# An antibody Fv against a Micromonospora ABM domain

## The target and its site

The target is an ABM domain-containing protein from Micromonospora, and the sequence used may represent one domain of it.

Target sequence: MSVITLTQFTIEPGVAGALRTRHTELVAAIRSATPGLVEARLGSVDEQTWVGIWRWDCAEHLQAARRIAPDLPETAAAFSLARAITADDVAVVDEH

Starting Fv: VH: QVHLEESGGGLVKPGGSLRLSCVASGFTFSYYYMSWIRQAPGKGLEWLSYISNSGDDTSNADSMKGRFTISRDNARSSLYLQVHSLRVEDTAVYYCARLFPPRYVENFFFTHWGQGTLVTVSS VL: QSALTQPPSASGTPGQRVTISCSGSSSLIGRKGLHWYQQLPGTAPKLLIYSNNVRASGVPDRFSGSRSGTSASLAISGLRSEDEADYYCAALDISRDVYVFGTGTKVTVL

A model of the two together, with the target as the first chain:
């Protein structure tokens, strides 16, 4: 069963370009280290509120990635730009 | 290899002051929130404070207010705890710890800890 | 104010399963909320389990965490002498912006 992770970044608007760059680098590092990341999107709600929307093919692959993510420098690099971060896991129950 | 090394502990009299230091290596220090935690002899862990990656924001346990100040120097990869007006009940091992993720509104945890520095407050 | 309560001790023989409970208010035990630290005698704590059930890097799979309703637990299966340690649950109290460690559980291997 696929899982979506939603990571909300609250940032100063001046760091949006850096967030995009570091998100790209983080996606590459995760895909190099673990399988199962099907899609990774970074969206903007407004100048301060950005959301990473990542789809995993299964919960087991998401859990494997979580075990290593704190050790990846790319994770800290992206997260360090935010004043606040929230995250949610969303089980995909319908898809068209 | 991530490493955290505390120093600056020692024997002090009640009312005294110390400056505790923690030198970090093996990671980009300026990306991480950092924390101090202490443990009195034979007792459990007590969280004291965290500081943001920039150093601009802090949070402190009630037990610290007015007597302890957390700070950092990112150019030196160093975390500090200035402790004033020490009391016998402040006797503890003081640990430096690295937080992950940088400030979740909902949660964080300590990925790496130093080995601690002992502060003994005694007449 | 904020408290995470653990049994003060637990014991077992090699090969047994030991379970440590952790209970607290609903504000402490959030959706992602609870972590476990191991402190071997004479050493600093280390991260064991985070976010209820994710094992930290290098932690063997005989350690597992779970949460059900108002309580969380750490299980150690296949108990070994090297597991003799103090174990602490922990969580952020979001309403007060303070981090709370549990009261601690000493595990003894008999």
């Amino acid at each position: 069963m696929s899982v979506i992770t939603l990571t909300q970044f609250t940032i100063e608007p001046g760091v949006a370009g850096a967030l995009r760059t570091r998100h790209t680098e983080l996606v590459a590092a995760i895909r190099s280290a673990t399988p199962g990341l099907v899609e990774a999107r970074l969206g903007s709600v407004d100048e301060q509120t950005w959301v990473g929307i990542w789809r995993w093919d299964c919960a087991e692959h998401l859990q494997a990635a979580r075990r290593i993510a704190p050790d990846l420098p790319e994770t800290a690099a992206a997260f360090s730009l935010a004043r606040a971060i929230t995250a949610d896991d969303v089980a995909v129950v319908d898809e068209h | 290899q991530v490493h955290l090394e505390e120093s600056g502990g020692g024997l002090v009299k009640p009312g005294g002051s110390l400056r505790l230091s923690c030198v970090a290596s093996g990671f980009t220090f300026s990306y991480y929130y950092m924390s101090w935690i202490r443990q009195a002899p034979g007792k459990g862990l007590e969280w004291l404070s965290y500081i943001s990656n920039s150093g601009d924001d802090t949070s402190n346990a009630d037990s610290m207010k007015g007597r302890f100040t957390i700070s950092r120097d990112n150019a030196r990869s160093s975390l500090y705890l200035q402790v004033h007006s020490l009391r016998v009940e402040d006797t503890a091992v003081y640990y430096c710890a690295r937080l992950f993720p940088p400030r979740y509104v909902e949660n964080f945890f300590f990925t790496h800890w130093g080995q601690g520095t002992l502060v003994t407050v005694s007449s | 104010q904020s408290a995470l309560t653990q049994p003060p001790s637990a014991s077992g023989t090699p090969g047994q399963r030991v379970t440590i409970s952790c209970s607290g208010s609903s504000s402490l035990i959030g959706r992602k909320g609870l972590h476990w630290y191991q402190q071997l005698p004479g050493t600093a704590p280390k991260l064991l389990i985070y976010s209820n059930n994710v094992r930290a890097s290098g932690v063997p799979d005989r350690f597992s965490g779970s949460r059900s309703g108002t309580s969380a637990s750490l299980a150690i299966s296949g108990l070994r002498s090297e597991d003799e340690a103090d174990y602490y649950c922990a969580a952020l109290d979001i309403s007060r912006d303070v981090y709370v460690f549990g009261t601690g559980t000493k595990v003894t291997v008999l």

The site consists mainly of a helical stretch, Q63 to S80, and a strand, R83 to D88. The helical part presents the basic pair R66 and R67, then a largely nonpolar surface around P70, A76 and F79. Binder residues carry H: for the heavy chain or L: for the light, numbered sequentially along each, while target residues have no prefix.

Nothing here is tested experimentally: structures and effects on binding are all computed. Each step makes one or more replacements in the template, the best design so far, and is compared with it.

## Heavy-chain loops and the light-chain rim

The first step, H:L99→G, ranks better and becomes the template. Neither residue at this CDR-H3 position keeps a steady hold on the target, so contacts do not explain the gain. Glycine may let the loop settle differently.

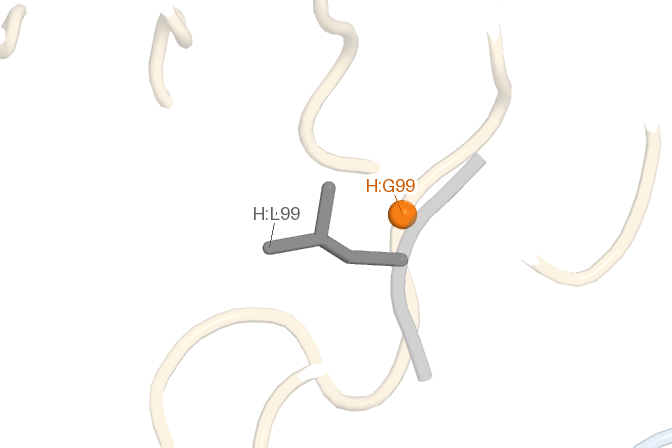
H:L99→G, with no target residue near enough to draw; close-ups show old side chains in gray, new ones in orange and target residues in blue. The close-ups each come from a single predicted structure, whose polar contacts are dashed; only those that persist from model to model count as bonds in the text.

H:Y32→N, in CDR-H1, reduces predicted binding and is dropped. Tyrosine rests against A76, whereas the shorter, polar asparagine only grazes it, and H:Y104 loses contact with A87. A ring probably covers the alanine methyl group better.

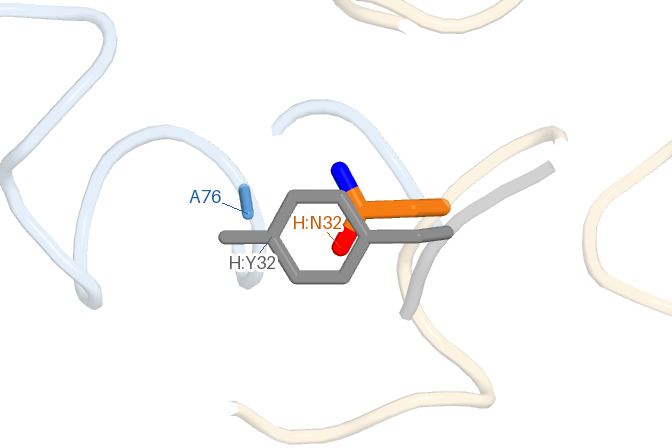
H:Y32→N beside target A76.

The calculation favors H:S54→D + L:V54→I, and both enter the template. The CDR-H2 position has no lasting target contact before or after. In CDR-L2, isoleucine lies against R66 and R67 as valine does. Its extra carbon may fit their aliphatic stems better, but neither replacement can be credited alone.

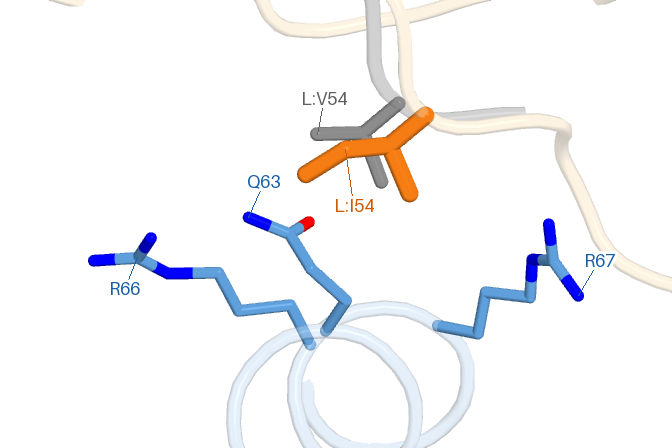
L:V54→I with target Q63, R66 and R67.

## CDR-H3 at the strand

H:Y104→L ranks far worse and is discarded. Tyrosine lies along I85, T86 and A87, while leucine makes no stable contact. A new backbone hydrogen bond from L:A56 to R67 does not compensate. The strand seems to need more reach or a flatter surface than leucine offers.

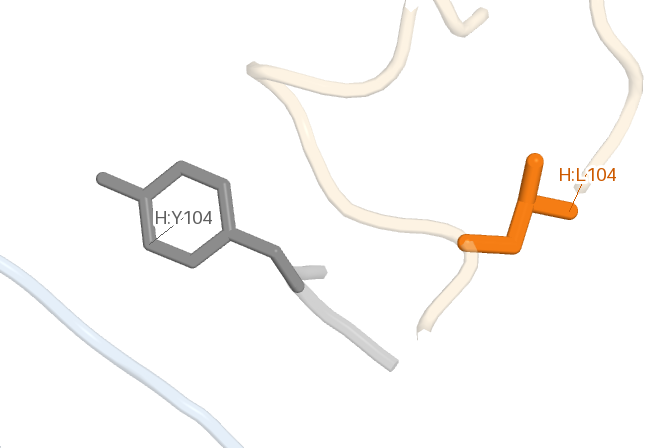
H:Y104→L, with the old binder overlaid on the new pose and no target residue near enough to draw.

With H:Y104→L + L:N53→D, predicted binding is reduced, so the template stands. Leucine again gives up the strand, and the CDR-L2 aspartate just brushes Q63. The penalty is smaller than for leucine alone, suggesting that the aspartate helps.

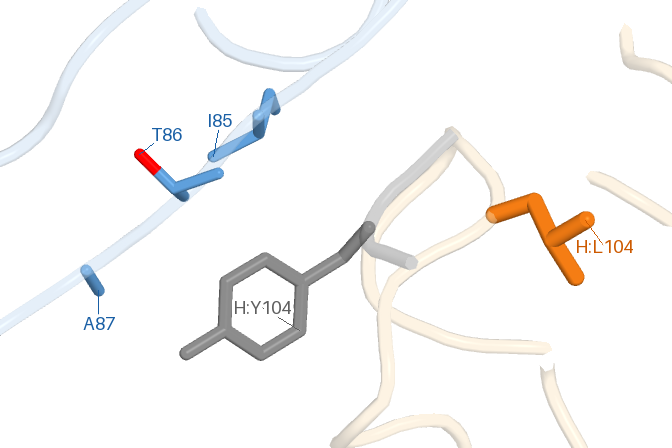
H:Y104→L with target I85, T86 and A87.

## Around CDR-L2 and the basic patch

L:Y50→D + L:I54→F is strongly disfavored by the calculation and is not kept. The framework tyrosine hydrogen-bonds to the backbone of R66 and R67 and leans on P70; aspartate does neither, despite a charge complementary to the arginines. Phenylalanine retains contact with R66 and R67 and adds Q63, while H:Y104 loses T86 and A87. Removing the tyrosine is a plausible cause, though not an isolated one.

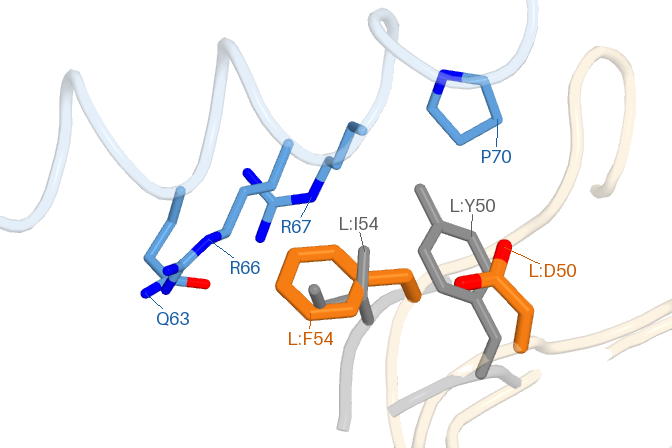
L:Y50→D + L:I54→F with target Q63, R66, R67 and P70.

L:I54→R + L:R55→L ranks worse, leaving the template unchanged. Leucine replaces a like-charge approach to R67 with packing, but the new arginine puts positive charge beside R66 and lacks isoleucine's contact with R67. The repulsion thus appears merely relocated. Heavy-chain contacts also shift, with gains for H:F100 and H:P101 and losses for H:Y31 and H:Y104.

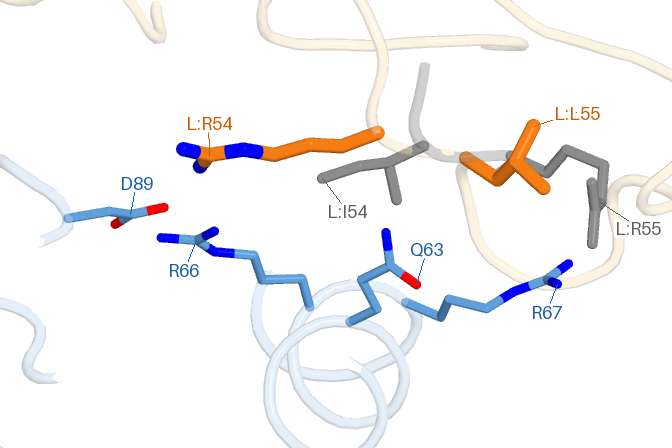
L:I54→R + L:R55→L near target Q63, R66 and R67.

Predicted binding improves with H:D56→G + L:N53→D, and the pair is carried forward. Neither residue at H:56 engages the target steadily. L:D53 comes into marginal contact with Q63, and H:Y104 now also reaches F79. A negative charge near the basic patch may be useful, consistent with the earlier appearance of this aspartate, although the glycine could contribute too.

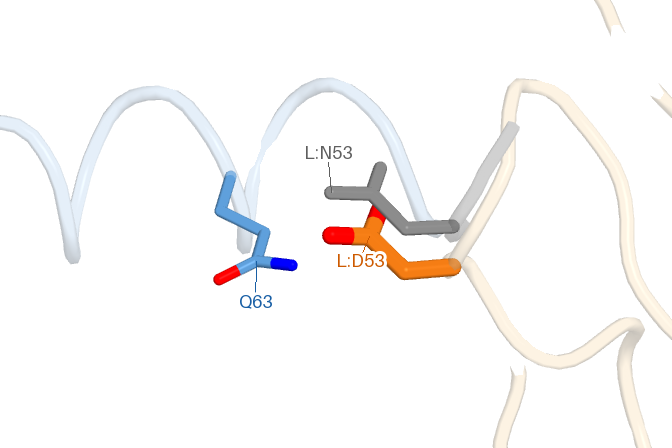
L:N53→D beside target Q63.

L:D53→Q ranks far worse, so aspartate stays. The faint Q63 contact disappears, H:N53 stops packing against S80, and H:P102 loses A76 and S80. So slight a local contact hardly explains the size of the effect; the charge may help orient the whole Fv.

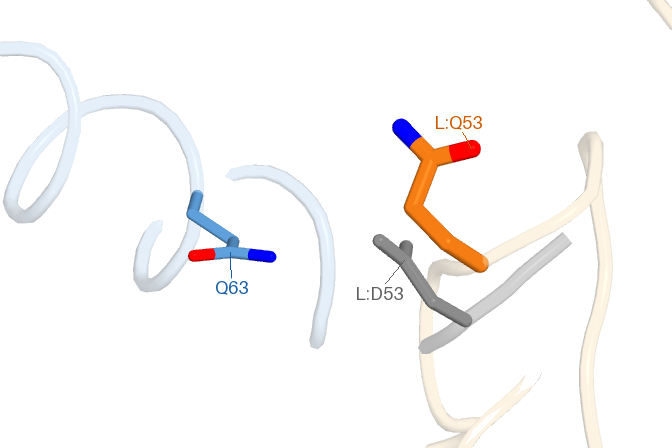
L:D53→Q beside target Q63.

## The helical face and adjoining strand

H:Y31→S + H:F100→Y greatly reduces predicted binding and is set aside. Serine keeps A76 but not A77 or S80. At H:100, tyrosine holds P70 and T75 but loses phenylalanine's contacts with A69 and A76, perhaps because a hydroxyl fits this nonpolar surface poorly. Packing of H:N53 on S80 and H:Y104 on F79 also goes. Either replacement could be responsible.

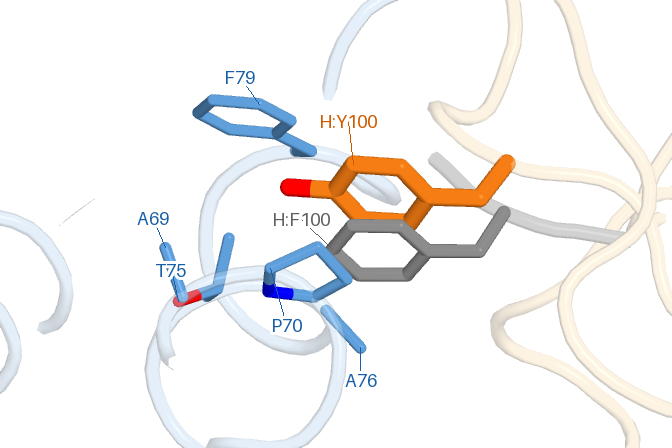
H:F100→Y with target A69, P70, T75, A76 and F79.

The calculation strongly disfavors H:F100→I + L:D53→T, and neither is retained. The pair removes both the ring on the helical face and the charge near Q63. The resulting complex cannot be modelled reliably, so its new contacts offer no explanation.

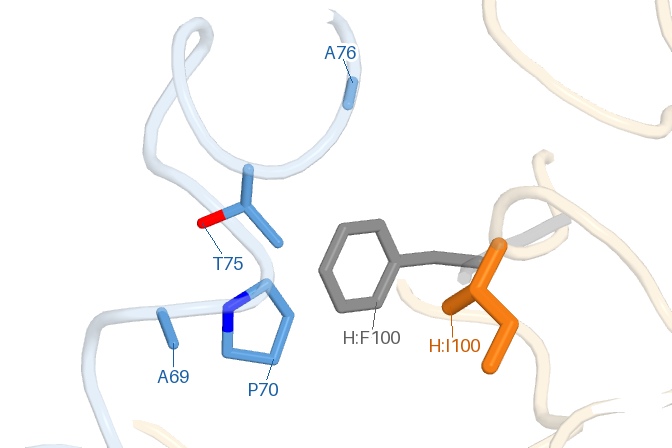
H:F100→I with target A69, P70, T75 and A76.

H:Y104→K + L:Y50→W ranks far worse, and both tyrosines remain. Lysine keeps none of the packing on F79 and the strand. Tryptophan touches R66 and P70 but lacks the backbone hydrogen bonds, suggesting that an aromatic ring alone is insufficient there. H:R103 also loses its main-chain bond to I85. The penalty cannot be divided between the replacements.

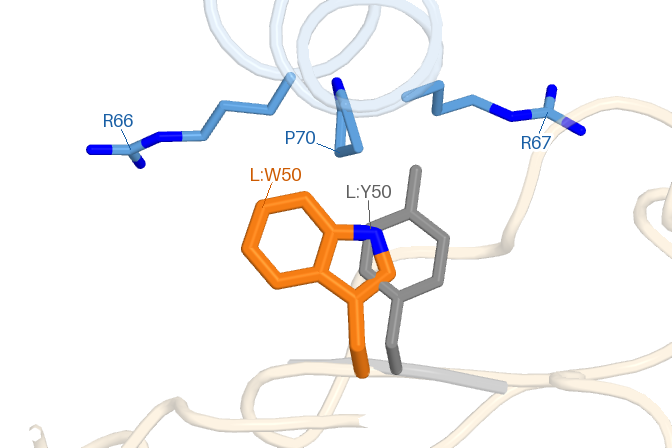
L:Y50→W with target R66, R67 and P70.

On its own, H:F100→L sharply reduces predicted binding and is rejected. Phenylalanine spans A69, P70, T75 and A76, whereas leucine holds none of them steadily. Nearby, the A76 contact passes from H:P102 to H:P101, and H:R103 loses its hydrogen bond to A82. The ring's shape, beyond its hydrophobicity, appears to seat the loop.

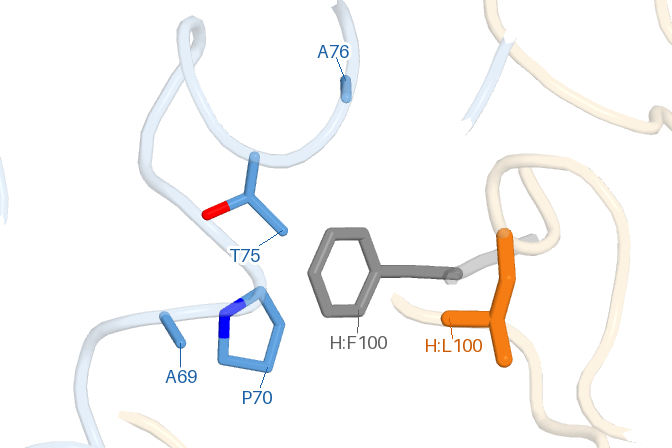
H:F100→L with target A69, P70, T75 and A76.

H:R103→S is heavily disfavored, and the template keeps arginine. That residue runs along A82 to I85, hydrogen-bonds to the backbone of A82 and R83, and pairs its own main chain with I85. Serine retains only packing on I85, and H:Y104 loses T86 and A87. The long hydrogen-bond donor probably fastens this part of CDR-H3 to the strand.

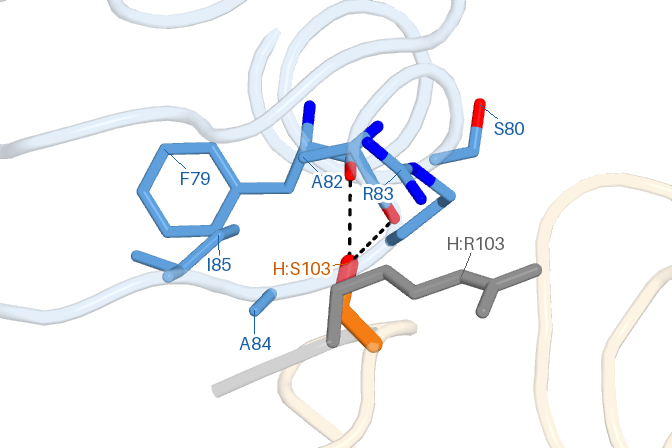
H:R103→S with target F79, S80 and A82 to I85.

H:Y31→F + L:Y50→R ranks far worse and is not adopted. Phenylalanine preserves the contacts with A76, A77 and S80 and adds R22. Arginine keeps P70 and the bond to the R66 backbone, but loses the bond to R67 and brings positive charge to a basic region. Packing of H:N53 on S80 and H:Y104 on F79 is lost too. Arginine seems the likelier cause, though the pair leaves this open.

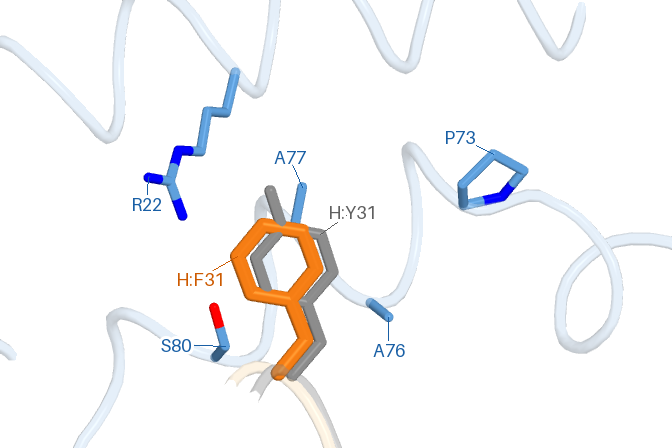
H:Y31→F with target R22, P73, A76, A77 and S80.

## The assembled interface

The best design combines H:S54→D + H:D56→G + H:L99→G + L:N53→D + L:V54→I. It ranks far better than the starting Fv, and its interface is predicted with confidence.

Final Fv: VH: QVHLEESGGGLVKPGGSLRLSCVASGFTFSYYYMSWIRQAPGKGLEWLSYISNDGGDTSNADSMKGRFTISRDNARSSLYLQVHSLRVEDTAVYYCARGFPPRYVENFFFTHWGQGTLVTVSS VL: QSALTQPPSASGTPGQRVTISCSGSSSLIGRKGLHWYQQLPGTAPKLLIYSNDIRASGVPDRFSGSRSGTSASLAISGLRSEDEADYYCAALDISRDVYVFGTGTKVTVL

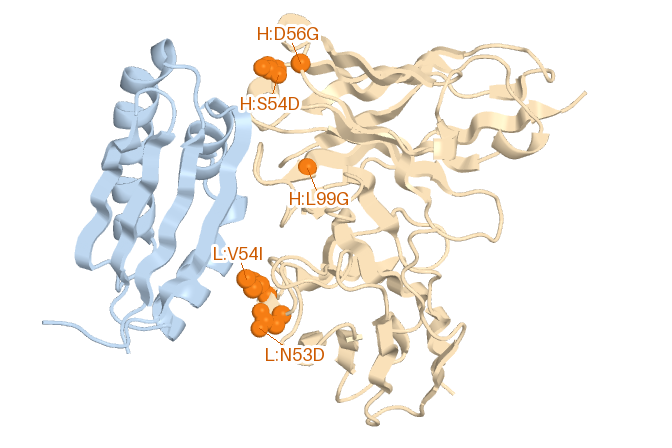
The final complex, with the target in pale blue, the binder in pale orange and side chains that differ from the start as orange spheres.

The predictions favor an aromatic core: phenylalanine at H:100 on the surface around P70, tyrosine at H:104 along the strand, and rings at H:31 and H:32 over A76. They also favor hydrogen bonds to the target backbone, from arginine at H:103 and tyrosine at L:50. The evidence for H:31 and L:50 comes only from paired replacements.

The predicted gains lie around this core, with glycine at H:99, aspartate at L:53 and, less certainly, isoleucine at L:54 and the CDR-H2 replacements. The calculations argue against exchanging the central rings for aliphatic or small polar side chains, shortening H:R103, removing the charge at L:53 and, probably, placing new positive charge beside R66 and R67.